# Shaping a helical minibinder against the phage regulator AlpA

How does a small protein grip a surface that mixes positive charge with grease? The site in question, on the phage transcriptional regulator AlpA from Burkholderiaceae, sets arginines and polar helical residues around a hydrophobic patch. A binder has to cover the patch while accommodating side chains that are comfortable in water.

Target sequence: MLCSIVLTLWLCSQEATEANEGKVAMKICLSLKEVAQALSLSQSTVQQLVREKRFPEPRLLSGRRVGWLTHEVQNWANARPVAKLLPPENSSTKKR

Starting binder, 82 residues: PMEEMLEAIDDAEREGEDGIYELLINLYAYERAYKEEPRIAEVFREMIRLLEENIDDFKNEEKRKYRYGELRRIVREYLANQ

Here is the predicted structure of the unmutated complex.
Amino acid sequence: MLCSIVLTLWLCSQEATEANEGKVAMKICLSLKEVAQALSLSQSTVQQLVREKRFPEPRLLSGRRVGWLTHEVQNWANARPVAKLLPPENSSTKKR
Amino acid sequence: PMEEMLEAIDDAEREGEDGIYELLINLYAYERAYKEEPRIAEVFREMIRLLEENIDDFKNEEKRKYRYGELRRIVREYLANQ
């Protein structure tokens, strides 16, 4: 009974998420805030990456605003290394 | 571009913590874009240094007004010396 209601609400939430994702994908340029949201990072983290020159250089959009092309952010994200944080070989000792 | 920087400083102060990082990114872009003009590039570097070295003060409600005032002073001194 309750599982059916939760599944129905979960499915409705998934459909709304897909619609929003489609609208976000149409943006040509992203602000710092939008980049942070798209990457699931804090603005301070993105700022630090820019400071260290480990992020695409921002573009001057106007005299008061900068931003990035969406594909620049996607390319940077695609170039990130895959996390290889496997447990140590003897991590099974915890079960003892 | 410096007159627009005064407006960017005002915008950053109004936007709270988000404005600090947006202003920093803006300053990096300007410094890099104007590297062929040493006087202007040095102004942007001074502003970047002030922000980065005192970033906690810019987040502090009691100190942020003074620190944004320092940023404005840097820009106004450049404009007055034109």

All the structures and binding effects described here are computed, and none is measured. Each variant is built on the best design so far, the incumbent, and compared with it.

## E7W

Glu7, in the binder's first helix, lies against the target's loop residue Arg64 and forms a salt bridge with it. Is E7W likely to strengthen binding?

No, it is probably neutral, and the starting design stays. Trp7 still touches Arg64, so a broad ring against the arginine may make up for the lost charge pair.

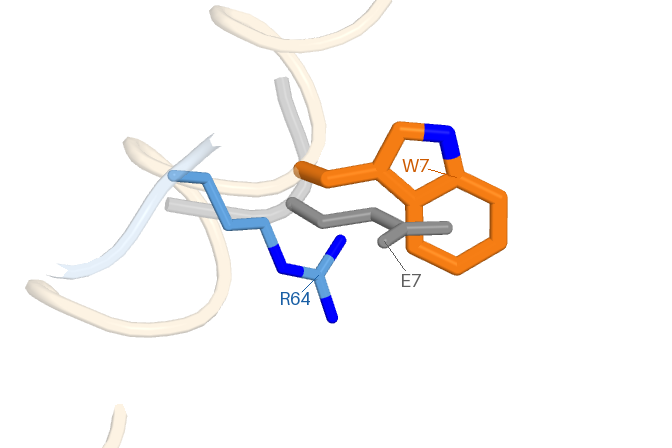
E7W beside the target's Arg64, with the old side chain gray, the new one orange and target residues blue. In every panel, a dashed line is a polar contact in that particular model; the text follows the consensus of the predictions, so the two can differ.

## Y21Q

Tyr21, in the binder's second helix, rests on the target's helical Gln43, Ser44 and Gln47. Is the design a worse binder after Y21Q?

Yes, it is predicted to bind far worse, and no reliable bound structure emerges. Although this stretch of target is polar, a flexible amide apparently cannot replace a flat ring spanning three residues.

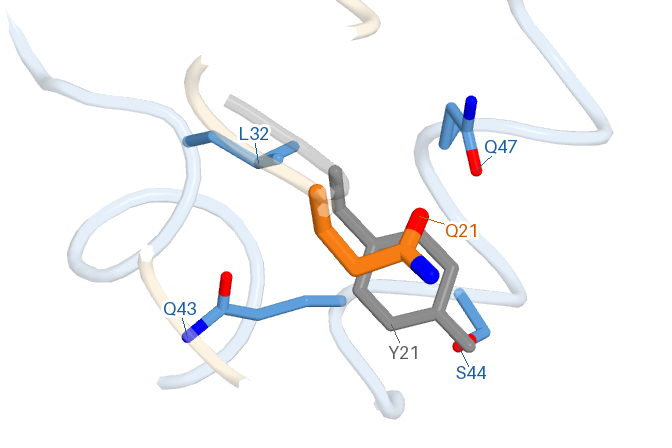
Y21Q with the target's Leu32, Gln43, Ser44 and Gln47.

## Y21G

Y21G removes the same ring from Gln43, Ser44 and Gln47 and leaves no side chain. Does the binder become less sticky?

Yes, it is predicted to be less sticky, and its placement is again uncertain. The missing ring is the likely cause, though nothing here explains why glycine costs less than glutamine.

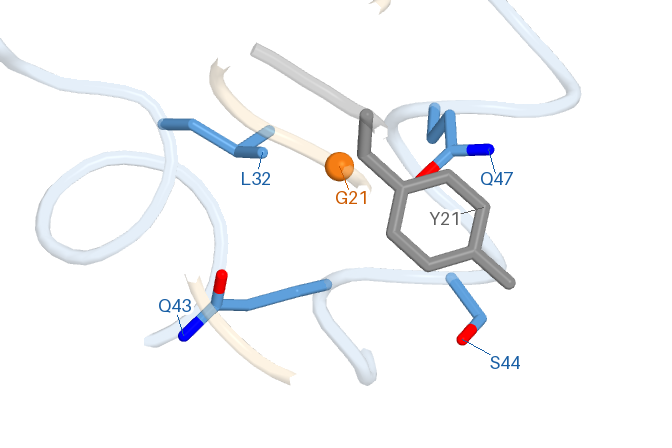
Y21G with the target's Leu32, Gln43, Ser44 and Gln47.

## Y30K

The binder's Tyr30, in helix 2, touches the target's loop residues Leu60 and Gly63 and hydrogen-bonds to the Gly63 backbone. Is Y30K likely to strengthen binding?

Yes, the predicted gain is large, and this variant becomes the incumbent. Lys30 keeps all those interactions, while others disappear, including the salt bridge from the binder's Asp18 to the target's Lys33. A slender amine may suit the loop better than a ring, but the contacts do not explain the gain.

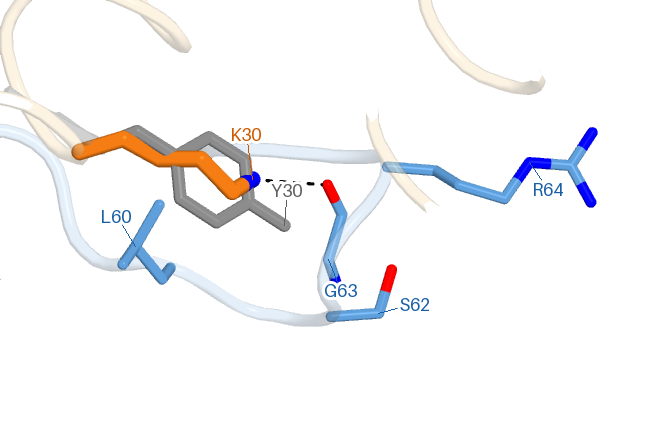
Y30K with the target's Leu60, Ser62, Gly63 and Arg64.

## L24F

Leu24, in the binder's helix 2, leans on the target's Gln47. Does the design bind worse than the incumbent after L24F?

Yes, it is expected to bind worse. Phe24 keeps Gln47 and also reaches the target's Arg51, so wider contact is not enough. Leucine's shape may simply fit better.

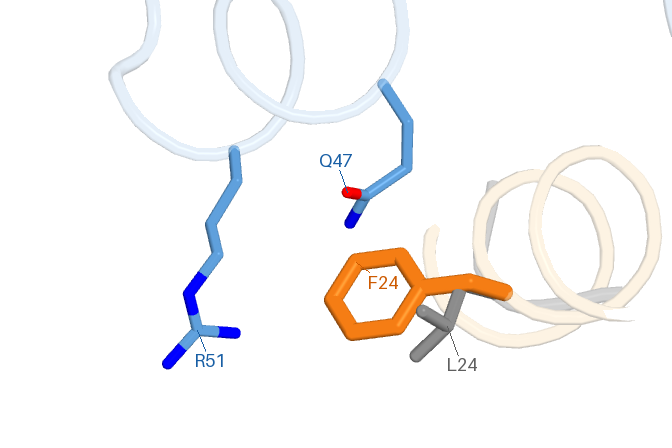
L24F with the target's Gln47 and Arg51.

## E7G+E15L+I25S

The binder's Glu7 and Glu15 pair with the target's Arg64 and Arg65, while its Ile25 nestles among the target's Leu32, Gln47, Val50, Pro58, Val66 and Trp68. Does E7G+E15L+I25S make the binder less sticky?

Yes, far less by prediction, with no dependable bound arrangement. A small hydroxyl in the hydrophobic patch is a plausible culprit, but two acids vanish too, so the blame cannot be assigned.

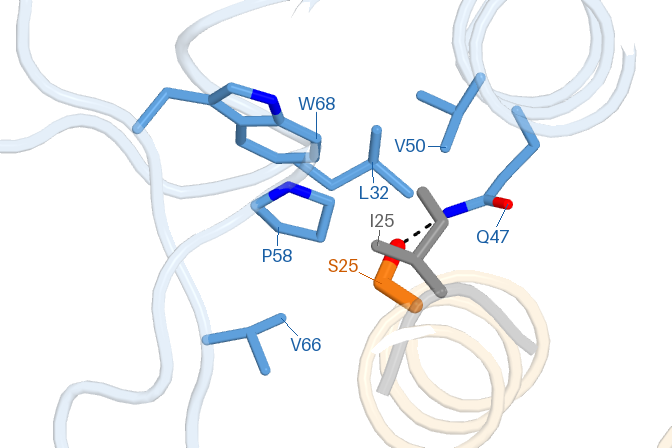
I25S with the target's Leu32, Gln47, Val50, Pro58, Val66 and Trp68.

## E7L+D18E+I25V

Besides Glu7 on Arg64 and Ile25 in the patch, this variant alters the binder's Asp18, which hydrogen-bonds to the target's Gln43. Is E7L+D18E+I25V likely to strengthen binding?

Yes, likely, and all three swaps enter the incumbent. Leu7 lies along Arg64, Glu18 touches Gln43 without the hydrogen bond, and Val25 keeps every patch contact except Val66. The binder's Arg32 gains a hydrogen bond to the backbone of the target's Arg51. A smaller hydrophobic side chain may let the helix settle differently, but no single swap can take the credit.

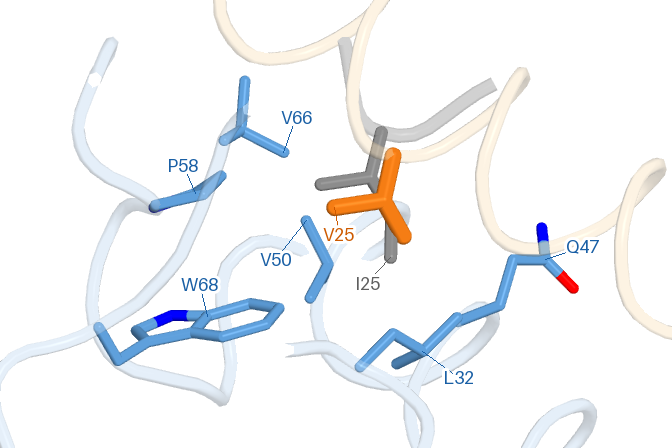
I25V with the target's Leu32, Gln47, Val50, Pro58, Val66 and Trp68.

## E52W

Glu52, in the binder's third helix, forms a salt bridge with the target's Arg51. Is the design a worse binder after E52W?

No, it is predicted to bind about the same, and Glu52 stays. Trp52 touches the target's Arg51 and Gln47, while the binder's Leu24 loses Gln47. The new packing may just offset what is given up.

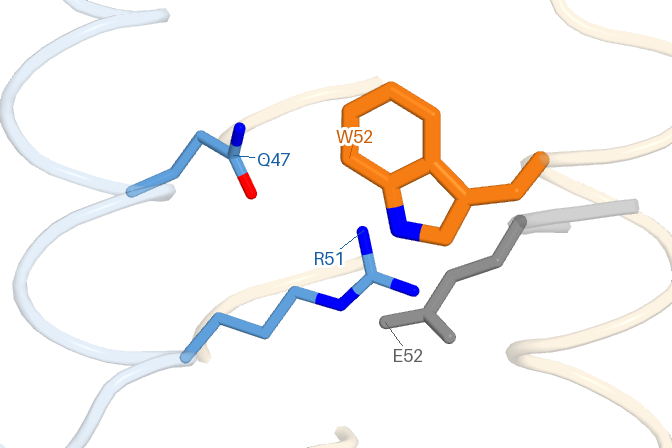
E52W with the target's Gln47 and Arg51.

## A8V

Ala8, in the binder's helix 1, only grazes the target's Arg64. Does A8V make the binder less sticky?

No, it is predicted to become stickier, and Val8 joins the incumbent. Valine sits against Arg64, probably filling space that alanine leaves open. Arginine has a hydrocarbon stem and flat faces that can accept such a neighbor. The gain comes despite a lost salt bridge between the binder's Asp11 and the target's Arg65.

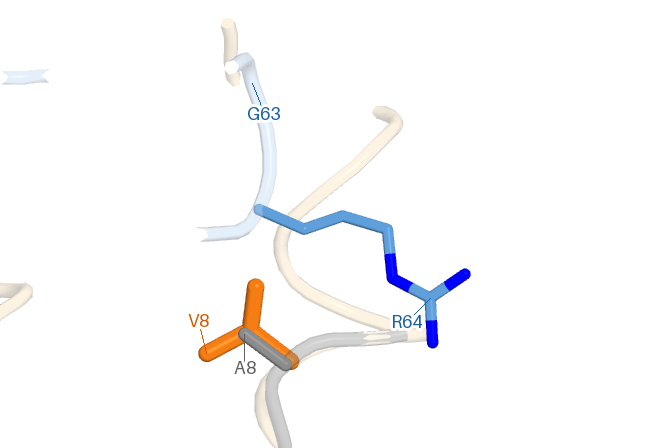
A8V with the target's Gly63 and Arg64.

## E4Q+E18D+Y28W

The binder's Glu4 touches the target's Gly63, and its Glu18 touches Gln43. Its Tyr28, in helix 2, hydrogen-bonds to the target's Gln47 and rests on Val50 and Arg51. Is E4Q+E18D+Y28W likely to strengthen binding?

No, it probably weakens it greatly. Gln4 adds Arg64, and Asp18 stays on Gln43. Trp28 spreads onto the target's Lys53, Glu57 and Pro58 but lacks the Gln47 hydrogen bond. That loss may matter, although the three swaps cannot be separated.

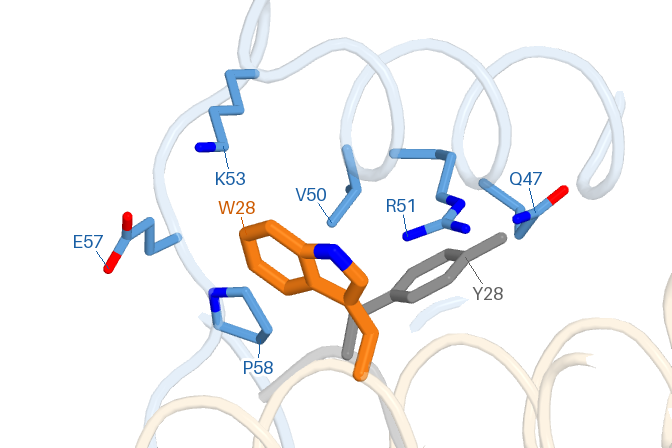
Y28W with the target's Gln47, Val50, Arg51, Lys53, Glu57 and Pro58.

## L24I

L24I moves the branch point of the binder side chain that leans on the target's Gln47. Does the design then bind worse than the incumbent?

Yes, its computed binding is worse. Ile24 still meets Gln47, but the binder's Glu18 and Arg32 lose the target's Gln43 and Lys53, respectively. Branching beside the backbone may shift the helix. As with phenylalanine, shape seems to count for more than greasiness.

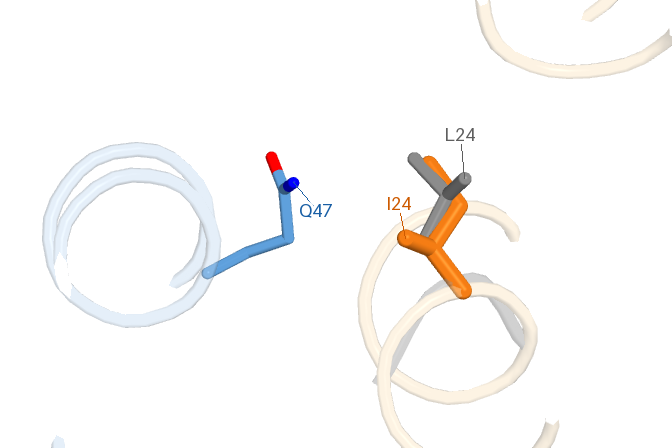
L24I with the target's Gln47.

## Y21L+N26L+A29L

Along the binder's helix 2, Tyr21 covers the target's Gln43, Ser44 and Gln47, Asn26 touches Val66 and hydrogen-bonds to the Arg64 backbone, and Ala29 meets Pro58. Does Y21L+N26L+A29L make the binder less sticky?

Yes, the model makes it far less sticky. Leu29 adds the target's Leu60, but Leu21 misses Ser44 and Leu26 cannot make the hydrogen bond. The binder's Val25 and Tyr28 also lose the target's Leu32 and Val50, respectively. Extra grease seems a poor trade for specific fit, whichever swap is responsible.

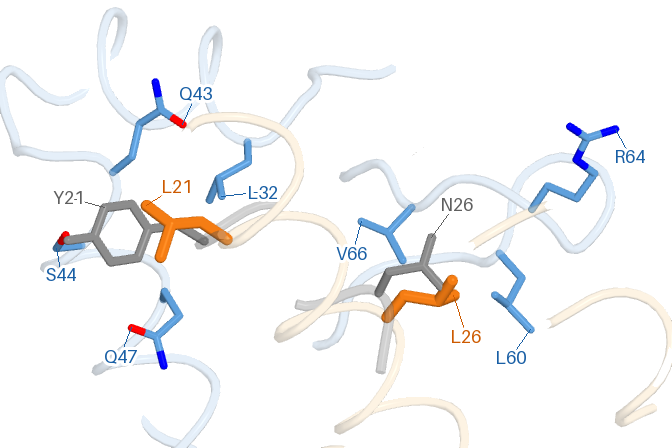
Y21L+N26L with the target's Leu32, Gln43, Ser44, Gln47, Leu60, Arg64 and Val66.

## Y28R

The binder's Tyr28 hydrogen-bonds to the target's Gln47 while covering Val50 and Arg51. Is Y28R likely to strengthen binding?

No, it probably weakens it sharply. Arg28 gives up Gln47 and Val50 and brings a positive charge next to Arg51. Repulsion may add to the cost, and the missing hydrogen bond, shared with the tryptophan variant, suggests that tyrosine's hydroxyl matters.

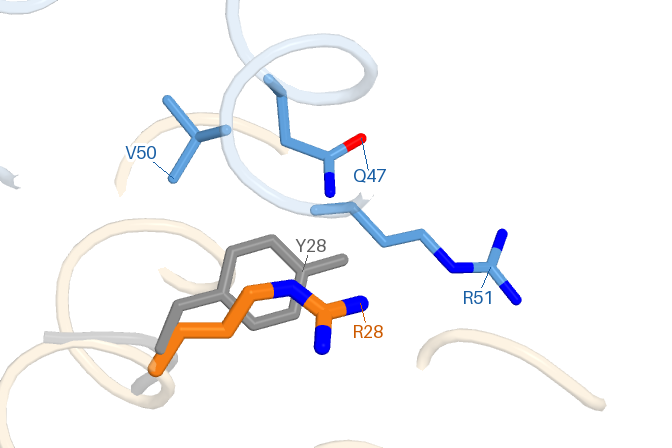
Y28R with the target's Gln47, Val50 and Arg51.

## E4L

Glu4, near the start of the binder's helix 1, touches the target's Gly63. Is the design a worse binder after E4L?

Yes, it is predicted to bind worse. Leu4 reaches both Gly63 and Arg64, but the binder's distant Arg32 loses its contact with the target's Lys53 and its hydrogen bond to the Val50 backbone. An acid may suit this positive loop even without a salt bridge.

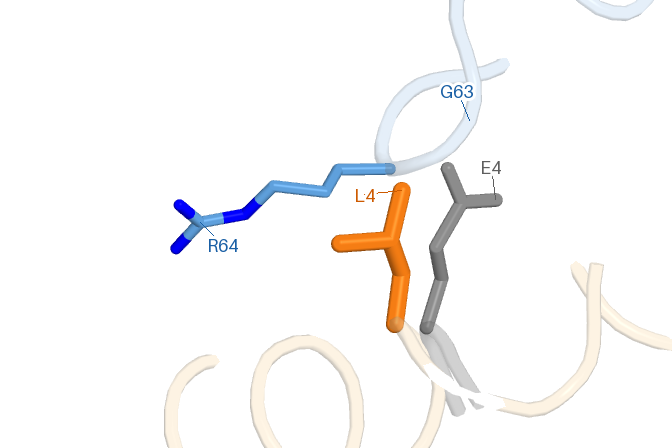
E4L with the target's Gly63 and Arg64.

## E52D

E52D shortens the binder acid that pairs with the target's Arg51. Does the binder become less sticky?

No, it is expected to be about as sticky, and the incumbent stands. Asp52 keeps the salt bridge, which suggests that either length can reach the flexible arginine.

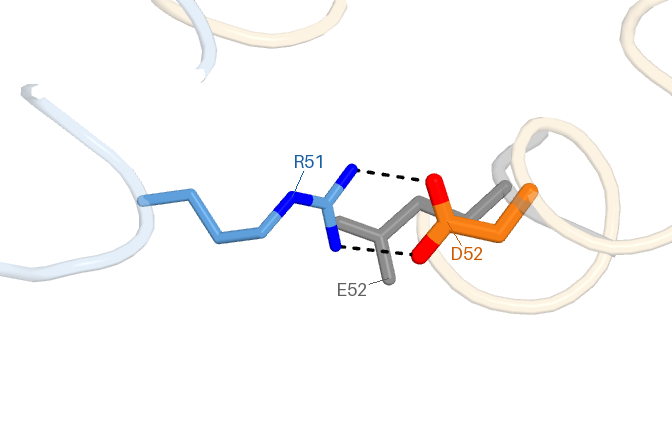
E52D with the target's Arg51.

## L7I

The binder's Leu7 lies along the target's Arg64. Is L7I likely to strengthen binding?

No, it is probably neutral, and Leu7 stays. Ile7 also touches Arg64, although the binder's Asp11 loses its salt bridge there. Position 7 appears tolerant of different shapes.

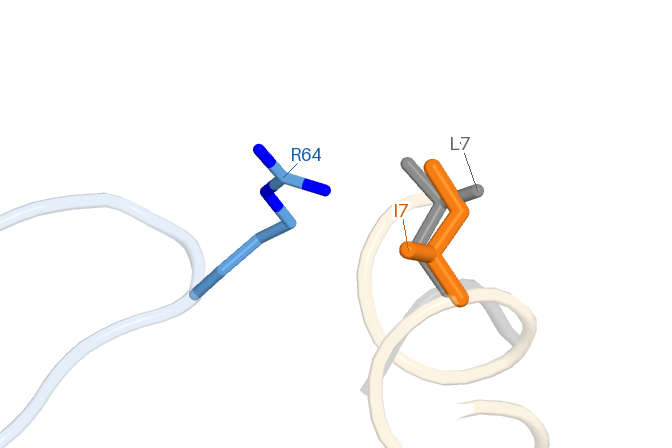
L7I with the target's Arg64.

## D11K

Asp11, in the binder's helix 1, forms a salt bridge with the target's Arg64. Does the design bind worse than the incumbent after D11K?

Yes, its modelled binding is worse. Lys11 finds no stable partner, and the binder's Leu7 also leaves Arg64. Since the bridge lapses harmlessly with L7I, the added positive charge may be the greater problem.

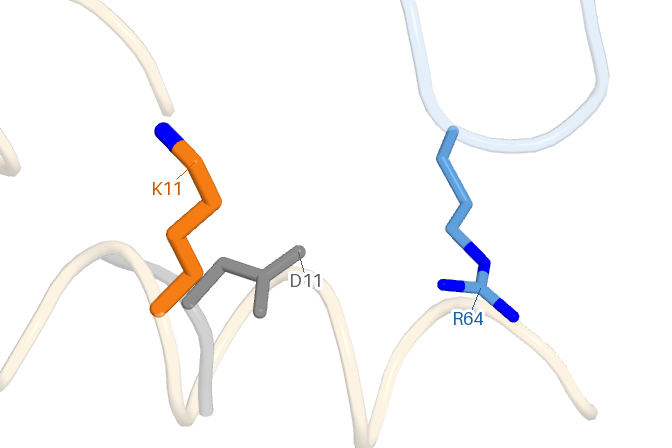
D11K with the target's Arg64.

## E4K+Y21V+R32K

The binder's Glu4 touches the target's Gly63, and its Tyr21 covers Gln43, Ser44 and Gln47. Its Arg32, in helix 2, hydrogen-bonds to the target's Val50 backbone, touches Lys53 and pairs with Glu57. Does E4K+Y21V+R32K make the binder less sticky?

Yes, it is predicted to be far less sticky, and no trustworthy complex forms. Losing Tyr21 could be enough, given the single swaps there, but either lysine may contribute.

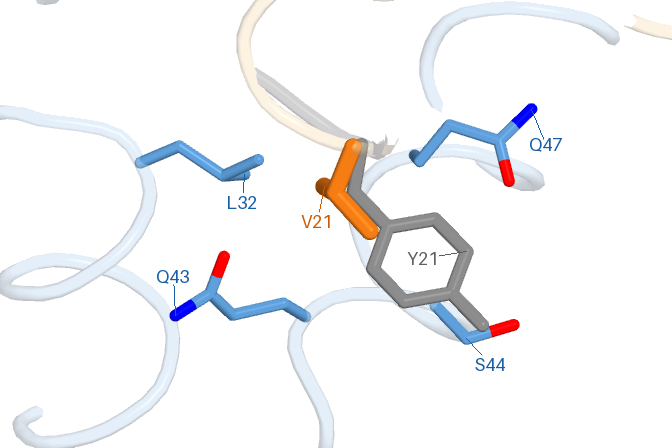
Y21V, with the variant laid onto the earlier design's pose, beside the target's Leu32, Gln43, Ser44 and Gln47.

## The resulting design

The best design carries E7L+A8V+D18E+I25V+Y30K. It is predicted to bind far better than the start, and its interface is modelled with confidence.

Final binder: PMEEMLLVIDDAEREGEEGIYELLVNLYAKERAYKEEPRIAEVFREMIRLLEENIDDFKNEEKRKYRYGELRRIVREYLANQ

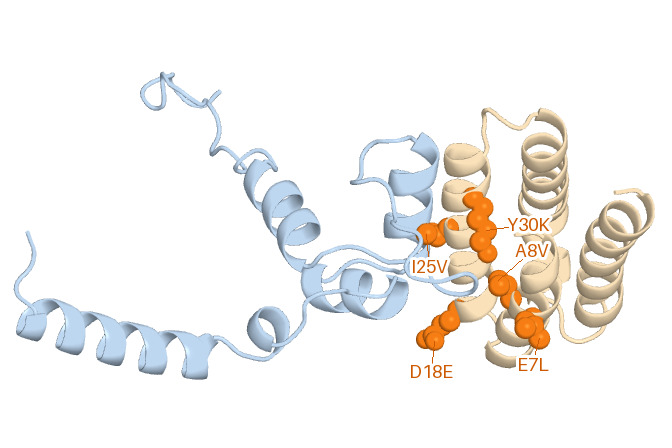
The whole final complex, with the target pale blue, the binder pale orange and side chains that differ from the start as orange spheres.

## What does this target want from a binder?

The predictions favor an interface carried by the binder's helix 2. Tyr21 lies across the target's Gln43, Ser44 and Gln47, Leu24 leans on Gln47, and Tyr28 combines a hydrogen bond to Gln47 with cover for Val50 and Arg51. Position 25 suits a compact hydrophobic side chain against the target's Leu32, Pro58 and Trp68, and position 30 prefers lysine to tyrosine beside Leu60 and Gly63. The binder's Asn26 and Arg32 hydrogen-bond to target backbone, though neither is tested alone.

Around the target's Arg64, the predictions favor valine at binder position 8 and acids at 4 and 11. Position 7 is more forgiving, as is position 52 beside the target's Arg51.

They argue against replacing the tyrosines at 21 and 28, reshaping Leu24, and putting positive charge at 11 or 28 next to the target's arginines. Bulk added merely to touch more of the target brings no dependable gain in predicted binding.